The target is cell division protein ZapA from unclassified Bdellovibrionales.

Target sequence: MLEAAKHVHNVQVAGLSLKLRSSHNAQTVSELIKIVDEKVKDVMGANRTVSFQNALLLAALNIAEELFLLKKTATTEFDKIEERTRIILDQIEDVSATTN

Starting nanobody: QVQLQESGGGTVQPGGSLKLSCSAAPERGFIIDSMGWFRQAPGQEREFVAGIDWDDGSTYYADSVKGRFTISRDNAMNAVYLQMNSVKAEDTAVYYCAAEAAKDYGPFGIIKTYWGQGTQVTVSS

Here is the predicted structure of the unmutated complex.
């Protein structure tokens, strides 16, 4: 009942007209397309002679780099949470031992 | 990809009937979204005749064939049929089966149209 149905969307991505099947609704698809469009615009703006195929490849690499760095940041924050949790648990054990 | 095979074409008299069949053989992972029929007379552009949505079964017809042609499907067999009744000389054409389909690579698939080789329908007295 909570499972999303597949959706068909007529969209433009980086200037290309496509018919997409997606599990996402139109709002989510639009937001994802905006990300791709901005990355492609950034590459083509920085290099006016780049081919469209190469612009797509560079945009994909830029998106992959952002994902990689985001994962790295998230791992660092989880490590901080784990360390703080160990400190709190050690303090609880110390208090328990001294109240005996 | 999706391979399509039409059958049932031939010669029929005006006012007569003919039934076309098309079976689809999608490669693994391809999902059919719709199937339908197009036709092309000599010197003309290929035109839509009838279509059927594979999810909800909704049918669609060109105005020129409404009331005369009926599209139907067999989802288990990946097959679509075109019942042509009260045919006219203007219905003479090569009839092409078409399928819209995409392979699921995850949350997105790009839908493309796949075509059969066509079957000739000739309406002659």
């Amino acid at each position: 009942m909570l499972e999303a149905a597949k959706h068909v969307h007529n969209v433009q991505v980086a200037g290309l007209s496509l018919k997409l099947r997606s599990s996402h609704n139109a709002q989510t698809v639009s937001e994802l397309i905006k990300i791709v469009d901005e990355k492609v615009k950034d590459v083509m703006g920085a290099n006016r002679t780049v081919s469209f195929q190469n612009a797509l490849l560079l945009a994909a690499l830029n998106i992959a780099e952002e994902l990689f760095l985001l994962k790295k940041t998230a791992t660092t924050e989880f490590d901080k949470i784990e360390e703080r949790t160990r400190i709190i648990l050690d303090q609880i054990e110390d208090v328990s031992a001294t109240t005996n | 990809q999706v391979q399509l095979q039409e059958s049932g074409g031939g010669t029929v008299q005006p006012g007569g009937s003919l039934k076309l069949s098309c079976s689809a053989a999608p490669e693994r992972g391809f999902i059919i979204d719709s199937m339908g029929w197009f036709r092309q007379a000599p010197g003309q552009e290929r035109e839509f005749v009838a279509g059927i949505d594979w999810d909800d079964g909704s049918t669609y017809y060109a105005d020129s064939v409404k009331g005369r042609f009926t599209i139907s499907r067999d989802n288990a067999m990946n097959a679509v049929y075109l019942q042509m009744n009260s045919v006219k000389a203007e219905d003479t054409a090569v009839y092409y089966c078409a399928a819209e389909a995409a392979k699921d690579y995850g949350p997105f698939g790009i839908i493309k149209t796949y075509w059969g080789q066509g079957t000739q329908v000739t309406v002659s007295s």

Nothing here was measured; all structures and outcomes are computed predictions.

## Candidate 1

D33E+F108Y+G109I was applied to the starting nanobody, the first template. D33 had formed a salt bridge with ZapA R21, G109 had paired with that arginine's backbone, and F108 had rested against ZapA S22, H24 and L32. Predicted affinity fell sharply. No reliable complex emerged, leaving the responsible mutation unknown.

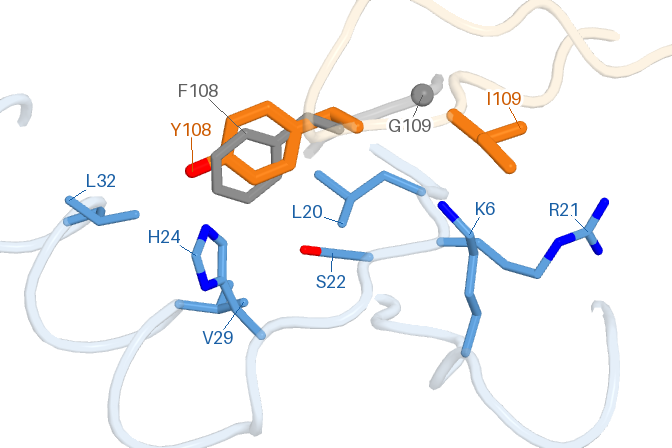
F108Y and G109I, with old side chains gray and new ones orange, beside ZapA R21, S22, H24 and L32 in blue. These views use one predicted model apiece and draw its polar contacts as dashes; only those that persist from model to model count as bonds in the text.

## Candidate 2

A102Q+F108M+I110L replaced the same phenylalanine, an alanine whose backbone bonded to ZapA R21, and an isoleucine grazing ZapA L18 to L20. The candidate scored far below the template and could not be placed confidently. Flexible methionine may substitute poorly for a flat ring.

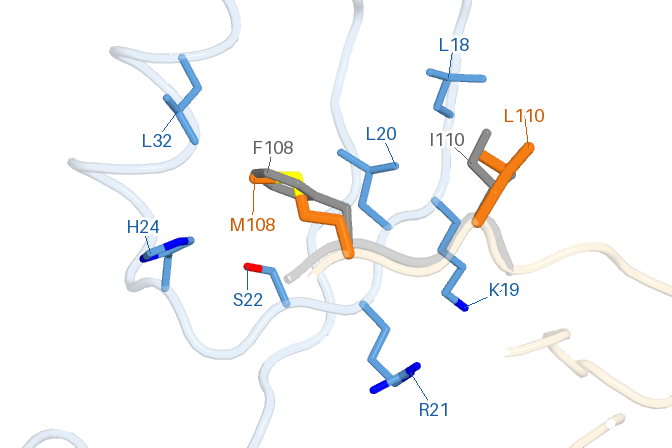
F108M and I110L near ZapA L18, L20, H24 and L32.

## Candidate 3

In A101L+K103P+G109A, only G109 had been firmly engaged, through its backbone bond to ZapA R21. Predicted affinity rose, and this became the template. A109 kept that bond, while L101 and P103 made no lasting contact. The nanobody shifted, bringing F38 against ZapA M1 and D55 to ZapA H7 and R21. Adding proline and removing glycine may have stiffened the CDR3 loop.

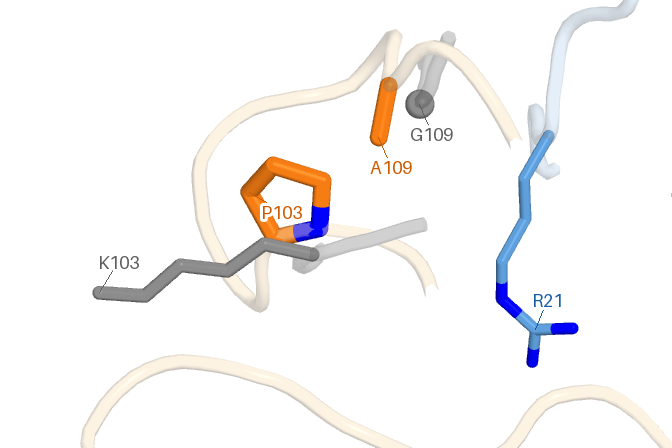
G109A and K103P with ZapA R21.

## Candidate 4

P107E+A109E+K112D added acids to CDR3. The backbones of P107 and A109 had bonded to ZapA S22 and R21, respectively; K112 had no regular partner. Predicted affinity hardly changed. E107 hydrogen-bonded to ZapA S22 and S23, and E109 formed salt bridges with ZapA K6 and R21. However, the nanobody moved and D33 lost its bridge, perhaps cancelling the gains.

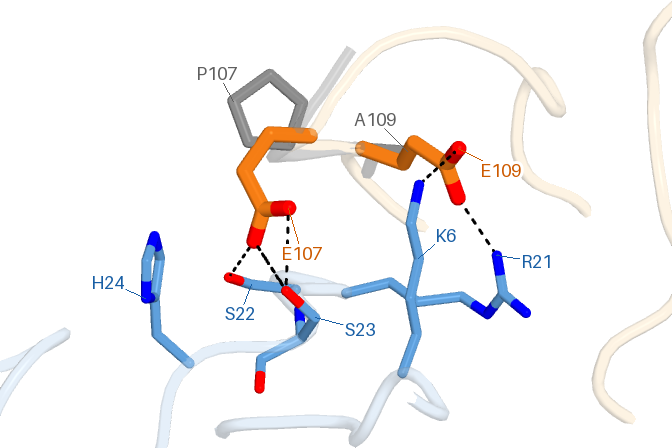
P107E and A109E beside ZapA K6 and R21 to H24.

## Candidate 5

S34N+Y60W enlarged a CDR1 serine touching ZapA L2 and a CDR2 tyrosine brushing ZapA A4. The candidate scored level with the template, which was retained. Both new residues reached ZapA A5, but D55 let go of ZapA H7 and R21, suggesting an even trade.

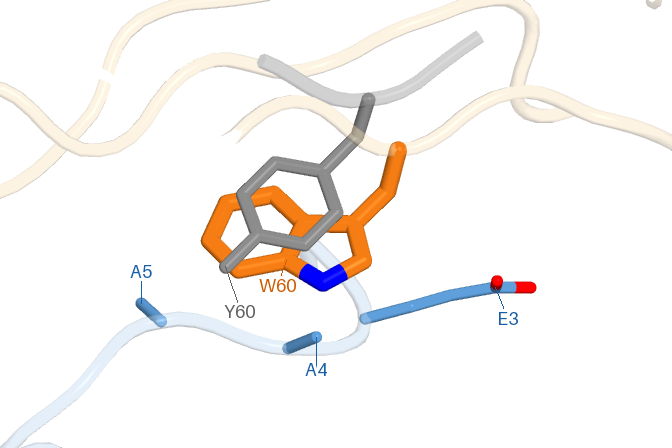
Y60W beside ZapA E3, A4 and A5.

## Candidate 6

Before D53Y+E100D+A102P, D53 had skimmed ZapA A5, E100 had bridged to ZapA K19, and A102 had leaned on ZapA R21. The combination was computed to be unfavorable. Y53 settled against ZapA A4 and A5, and D100 kept the salt bridge. Yet P102, I31 and D55 all loosened their hold on the arginine, which may have mattered more.

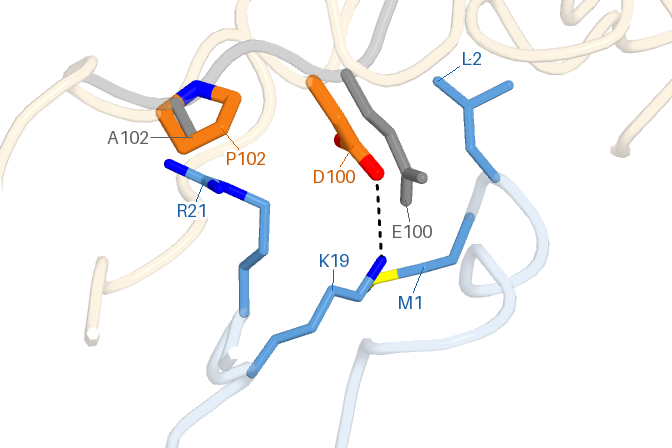
E100D and A102P with ZapA K19 and R21.

## Candidate 7

I31W+M35F+F108Y+I111E altered I31, which touched ZapA R21, the unengaged M35, the F108 ring, and I111, which lay across ZapA V8 and K19 to R21. The result was predicted to bind far more weakly, with no dependable pose. A charge at binder position 111 plausibly suited that partly hydrophobic strand surface poorly.

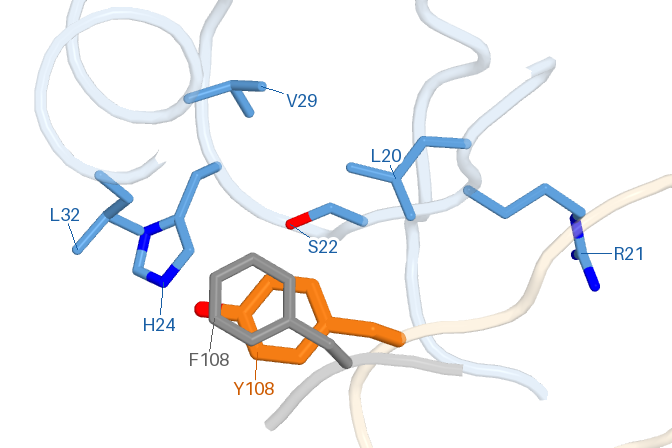
F108Y near ZapA S22, H24 and L32.

## Candidate 8

I31Y+D55W+F108Q+I111Y revisited three of those positions and added D55, a partner of ZapA H7 and R21. It came out far behind in the prediction. Without a trustworthy complex, lost ring packing, a lost salt bridge and crowding by larger aromatics all remained possible causes.

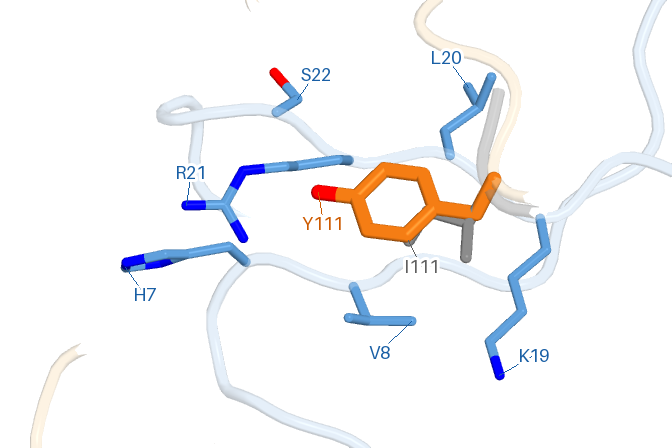
I111Y, laid onto the template's pose, near ZapA V8 and K19 to R21.

## Candidate 9

D33E+F108W+I111L made conservative changes to residues contacting ZapA R21, L32 and V8, respectively. Predicted affinity fell. E33 kept the salt bridge, L111 kept its contacts, and W108 additionally reached ZapA L20 and V29. Elsewhere, I31 and D55 lost ZapA R21, so accommodating the new shapes may have disturbed neighboring loops.

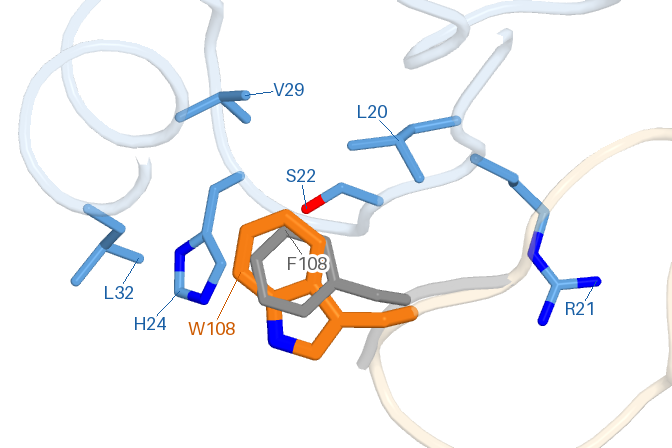
F108W among ZapA L20, H24, V29 and L32.

## Candidate 10

S34N+M35I+Y60R changed the periphery, where S34 met ZapA L2, Y60 grazed ZapA A4 and M35 had no steady partner. The effect was computed to be neutral, and the template stayed. None of the new residues engaged the target. Backbone bonds from I31, A102 and P103 to ZapA R21 perhaps offset the loss of D55's interactions.

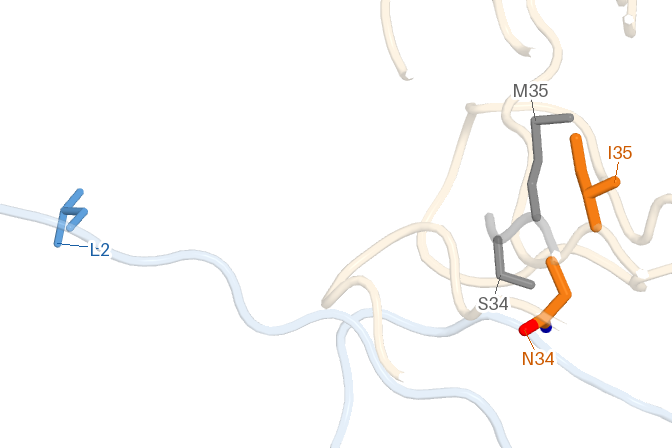
S34N and M35I with ZapA L2.

## Candidate 11

E100W+F108T removed the acid paired with ZapA K19 and the ring lying against ZapA H24 and L32. Predicted affinity fell steeply, and no convincing pose remained. Tryptophan cannot form a salt bridge, and threonine covers much less surface than phenylalanine; either could explain the decline.

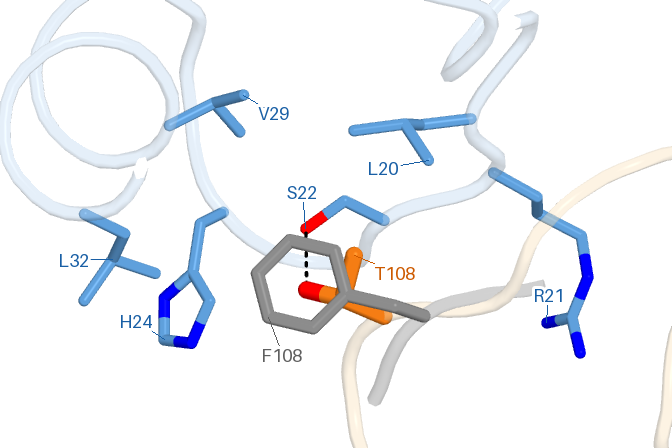
F108T near ZapA S22, H24 and L32.

## Candidate 12

A102G+G106Y trimmed an alanine touching ZapA R21 and put a ring on a previously unengaged glycine. The candidate was predicted to bind more tightly and became the template. Y106 lay against ZapA R21 and S23, and the G102 backbone bonded to the arginine. D33 gained ZapA V8, and S34 gained ZapA A4 and A5. Added aromatic packing, a freer backbone, or both may have helped.

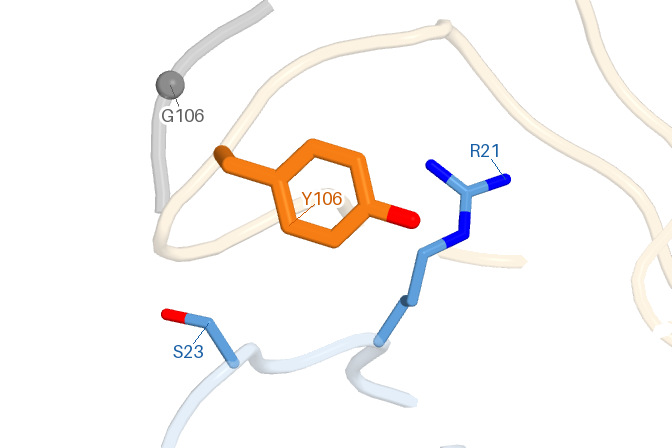
G106Y beside ZapA R21 and S23.

## Candidate 13

Y105G+A109G removed side chains that touched ZapA R21, Y105 only faintly. The candidate scored below the template. G109 preserved the backbone bond but not the packing, and the recent gains at D33 and S34 disappeared. The extra glycines may have left CDR3 too mobile.

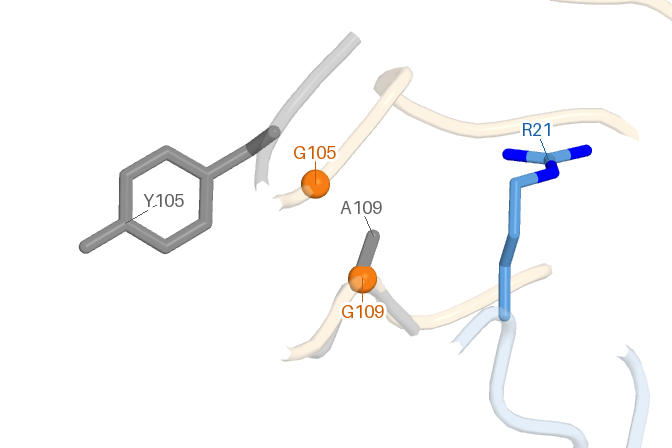
A109G and Y105G with ZapA R21.

## Candidate 14

D33L+S34P+D53E+I111V spanned all three binding loops. D33 and I111 had contacted ZapA V8 and R21, while S34 and D53 had met ZapA A4 and A5. The set was computed to be strongly unfavorable and gave no credible complex. Losing the D33 charge or distorting CDR1 with proline could have been responsible.

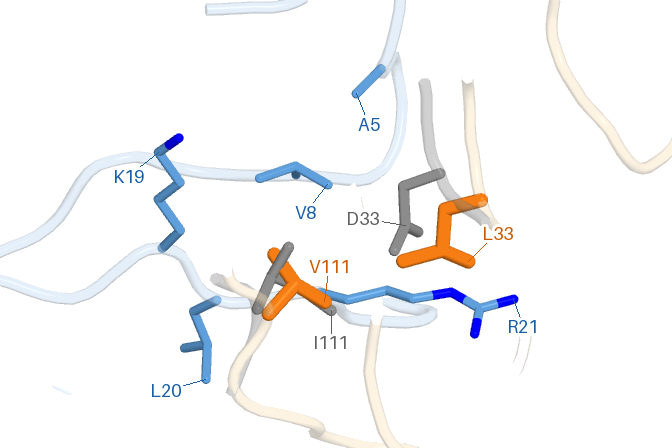
I111V and D33L near ZapA V8, K19 and R21.

## Candidate 15

G102F+P103F placed rings at positions whose backbones bonded to ZapA R21. This candidate came out behind in the prediction. The pose shifted and those bonds vanished; F102 rested on the arginine, while F103 found no partner. This stretch probably contributed more through backbone shape than through side-chain bulk.

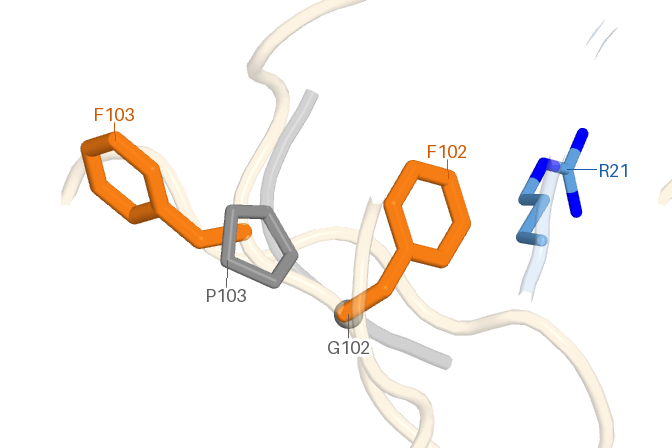
G102F and P103F with ZapA R21.

## Candidate 16

G57D+P107E+A109E+T113D introduced four acids. G57 had been unengaged, P107 had bonded to ZapA S22 and S23, A109 to ZapA R21, and T113 to ZapA K19. Predicted affinity rose, making this the template.

D113 formed a salt bridge with the lysine, E107 hydrogen-bonded to the serines, and E109 kept its backbone bond. D57 stayed free. In the shifted pose, D104 bridged to ZapA K6 and R21. Better charge pairing was a likely reason, although P107E+A109E had brought no net gain in the different setting of candidate 4.

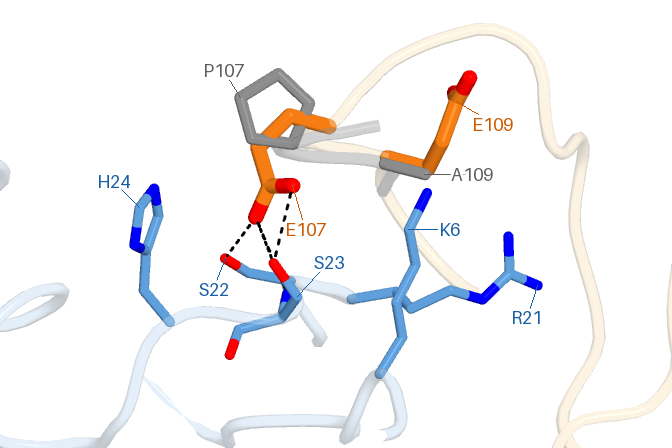
P107E and A109E with ZapA K6 and R21 to H24.

## Candidate 17

D33E+D104K+F108W+I111L repeated candidate 9's mutations and reversed the charge facing ZapA K6 and R21. It scored far below the template. W108 again reached ZapA V29, but K104 lost its partners, the nanobody moved, and G102 and P103 released ZapA R21. Repulsion between positive charges plausibly compounded the earlier penalty.

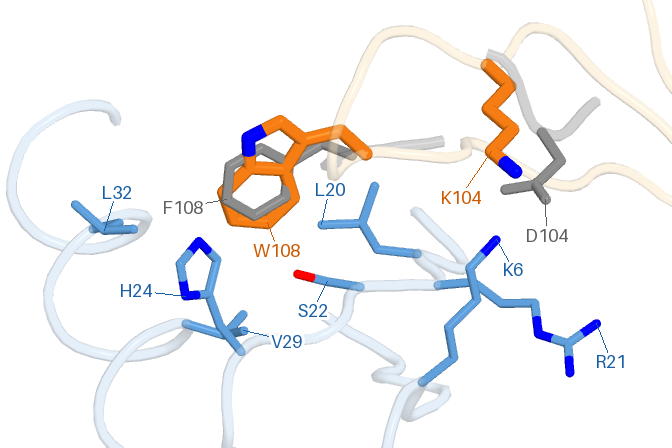
F108W and D104K with ZapA K6, R21, V29 and L32.

## Candidate 18

D104Q+E109H+I110Y replaced the acid bridging to ZapA K6 and R21, another paired with that arginine's backbone, and an isoleucine resting on ZapA L18. The candidate was predicted to bind much more weakly, and its placement was uncertain. Reduced negative charge beside the basic residues may have contributed, as may the bulkier tyrosine.

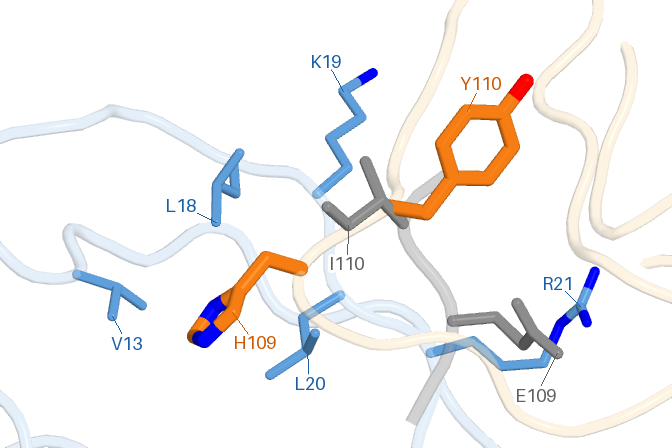
E109H and I110Y, laid onto the template's pose, near ZapA V13 and L18 to R21.

## What the predictions favored

Candidate 16 was the best overall. It carried G57D+A101L+A102G+K103P+G106Y+P107E+G109E+T113D and came out far ahead of the starting nanobody in the prediction, with a moderately confident interface.

Final sequence: QVQLQESGGGTVQPGGSLKLSCSAAPERGFIIDSMGWFRQAPGQEREFVAGIDWDDDSTYYADSVKGRFTISRDNAMNAVYLQMNSVKAEDTAVYYCAAELGPDYYEFEIIKDYWGQGTQVTVSS

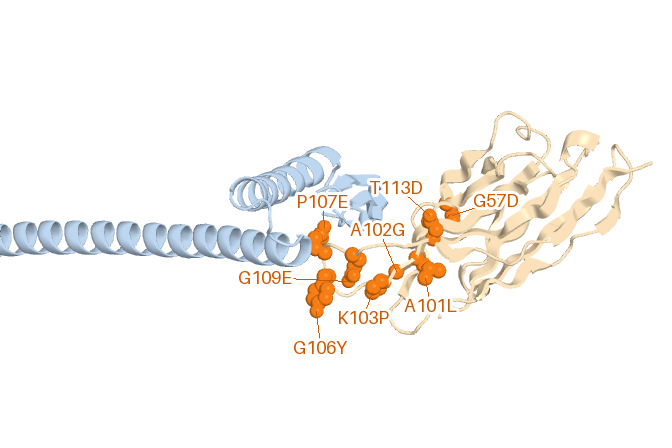
The final complex, with ZapA pale blue, the nanobody pale orange and side chains differing from the start as orange spheres.

The predictions favored a CDR3 running along the ZapA strand from L18 to S22, paired backbone to backbone through binder positions 109 and 111. Acids matched the target's basic residues: E100 and D113 met ZapA K19, D33 met ZapA R21, and D104 met ZapA K6 and R21. Compact G102 and P103 offered their backbones to the same arginine, while polar E107 engaged ZapA S22 and S23 and the Y106 backbone reached ZapA K6. The binder's I31, F108, I110 and I111 supplied hydrophobic packing.

The predictions also favored keeping phenylalanine at 108, isoleucine at 110 and 111, and the original acids at 33 and 100. Every candidate altering these fell behind, although none was changed alone. Other features to avoid, on similarly combined evidence, were bulky residues at 102 and 103, glycines at both 105 and 109, and loss of the negative charge at 104.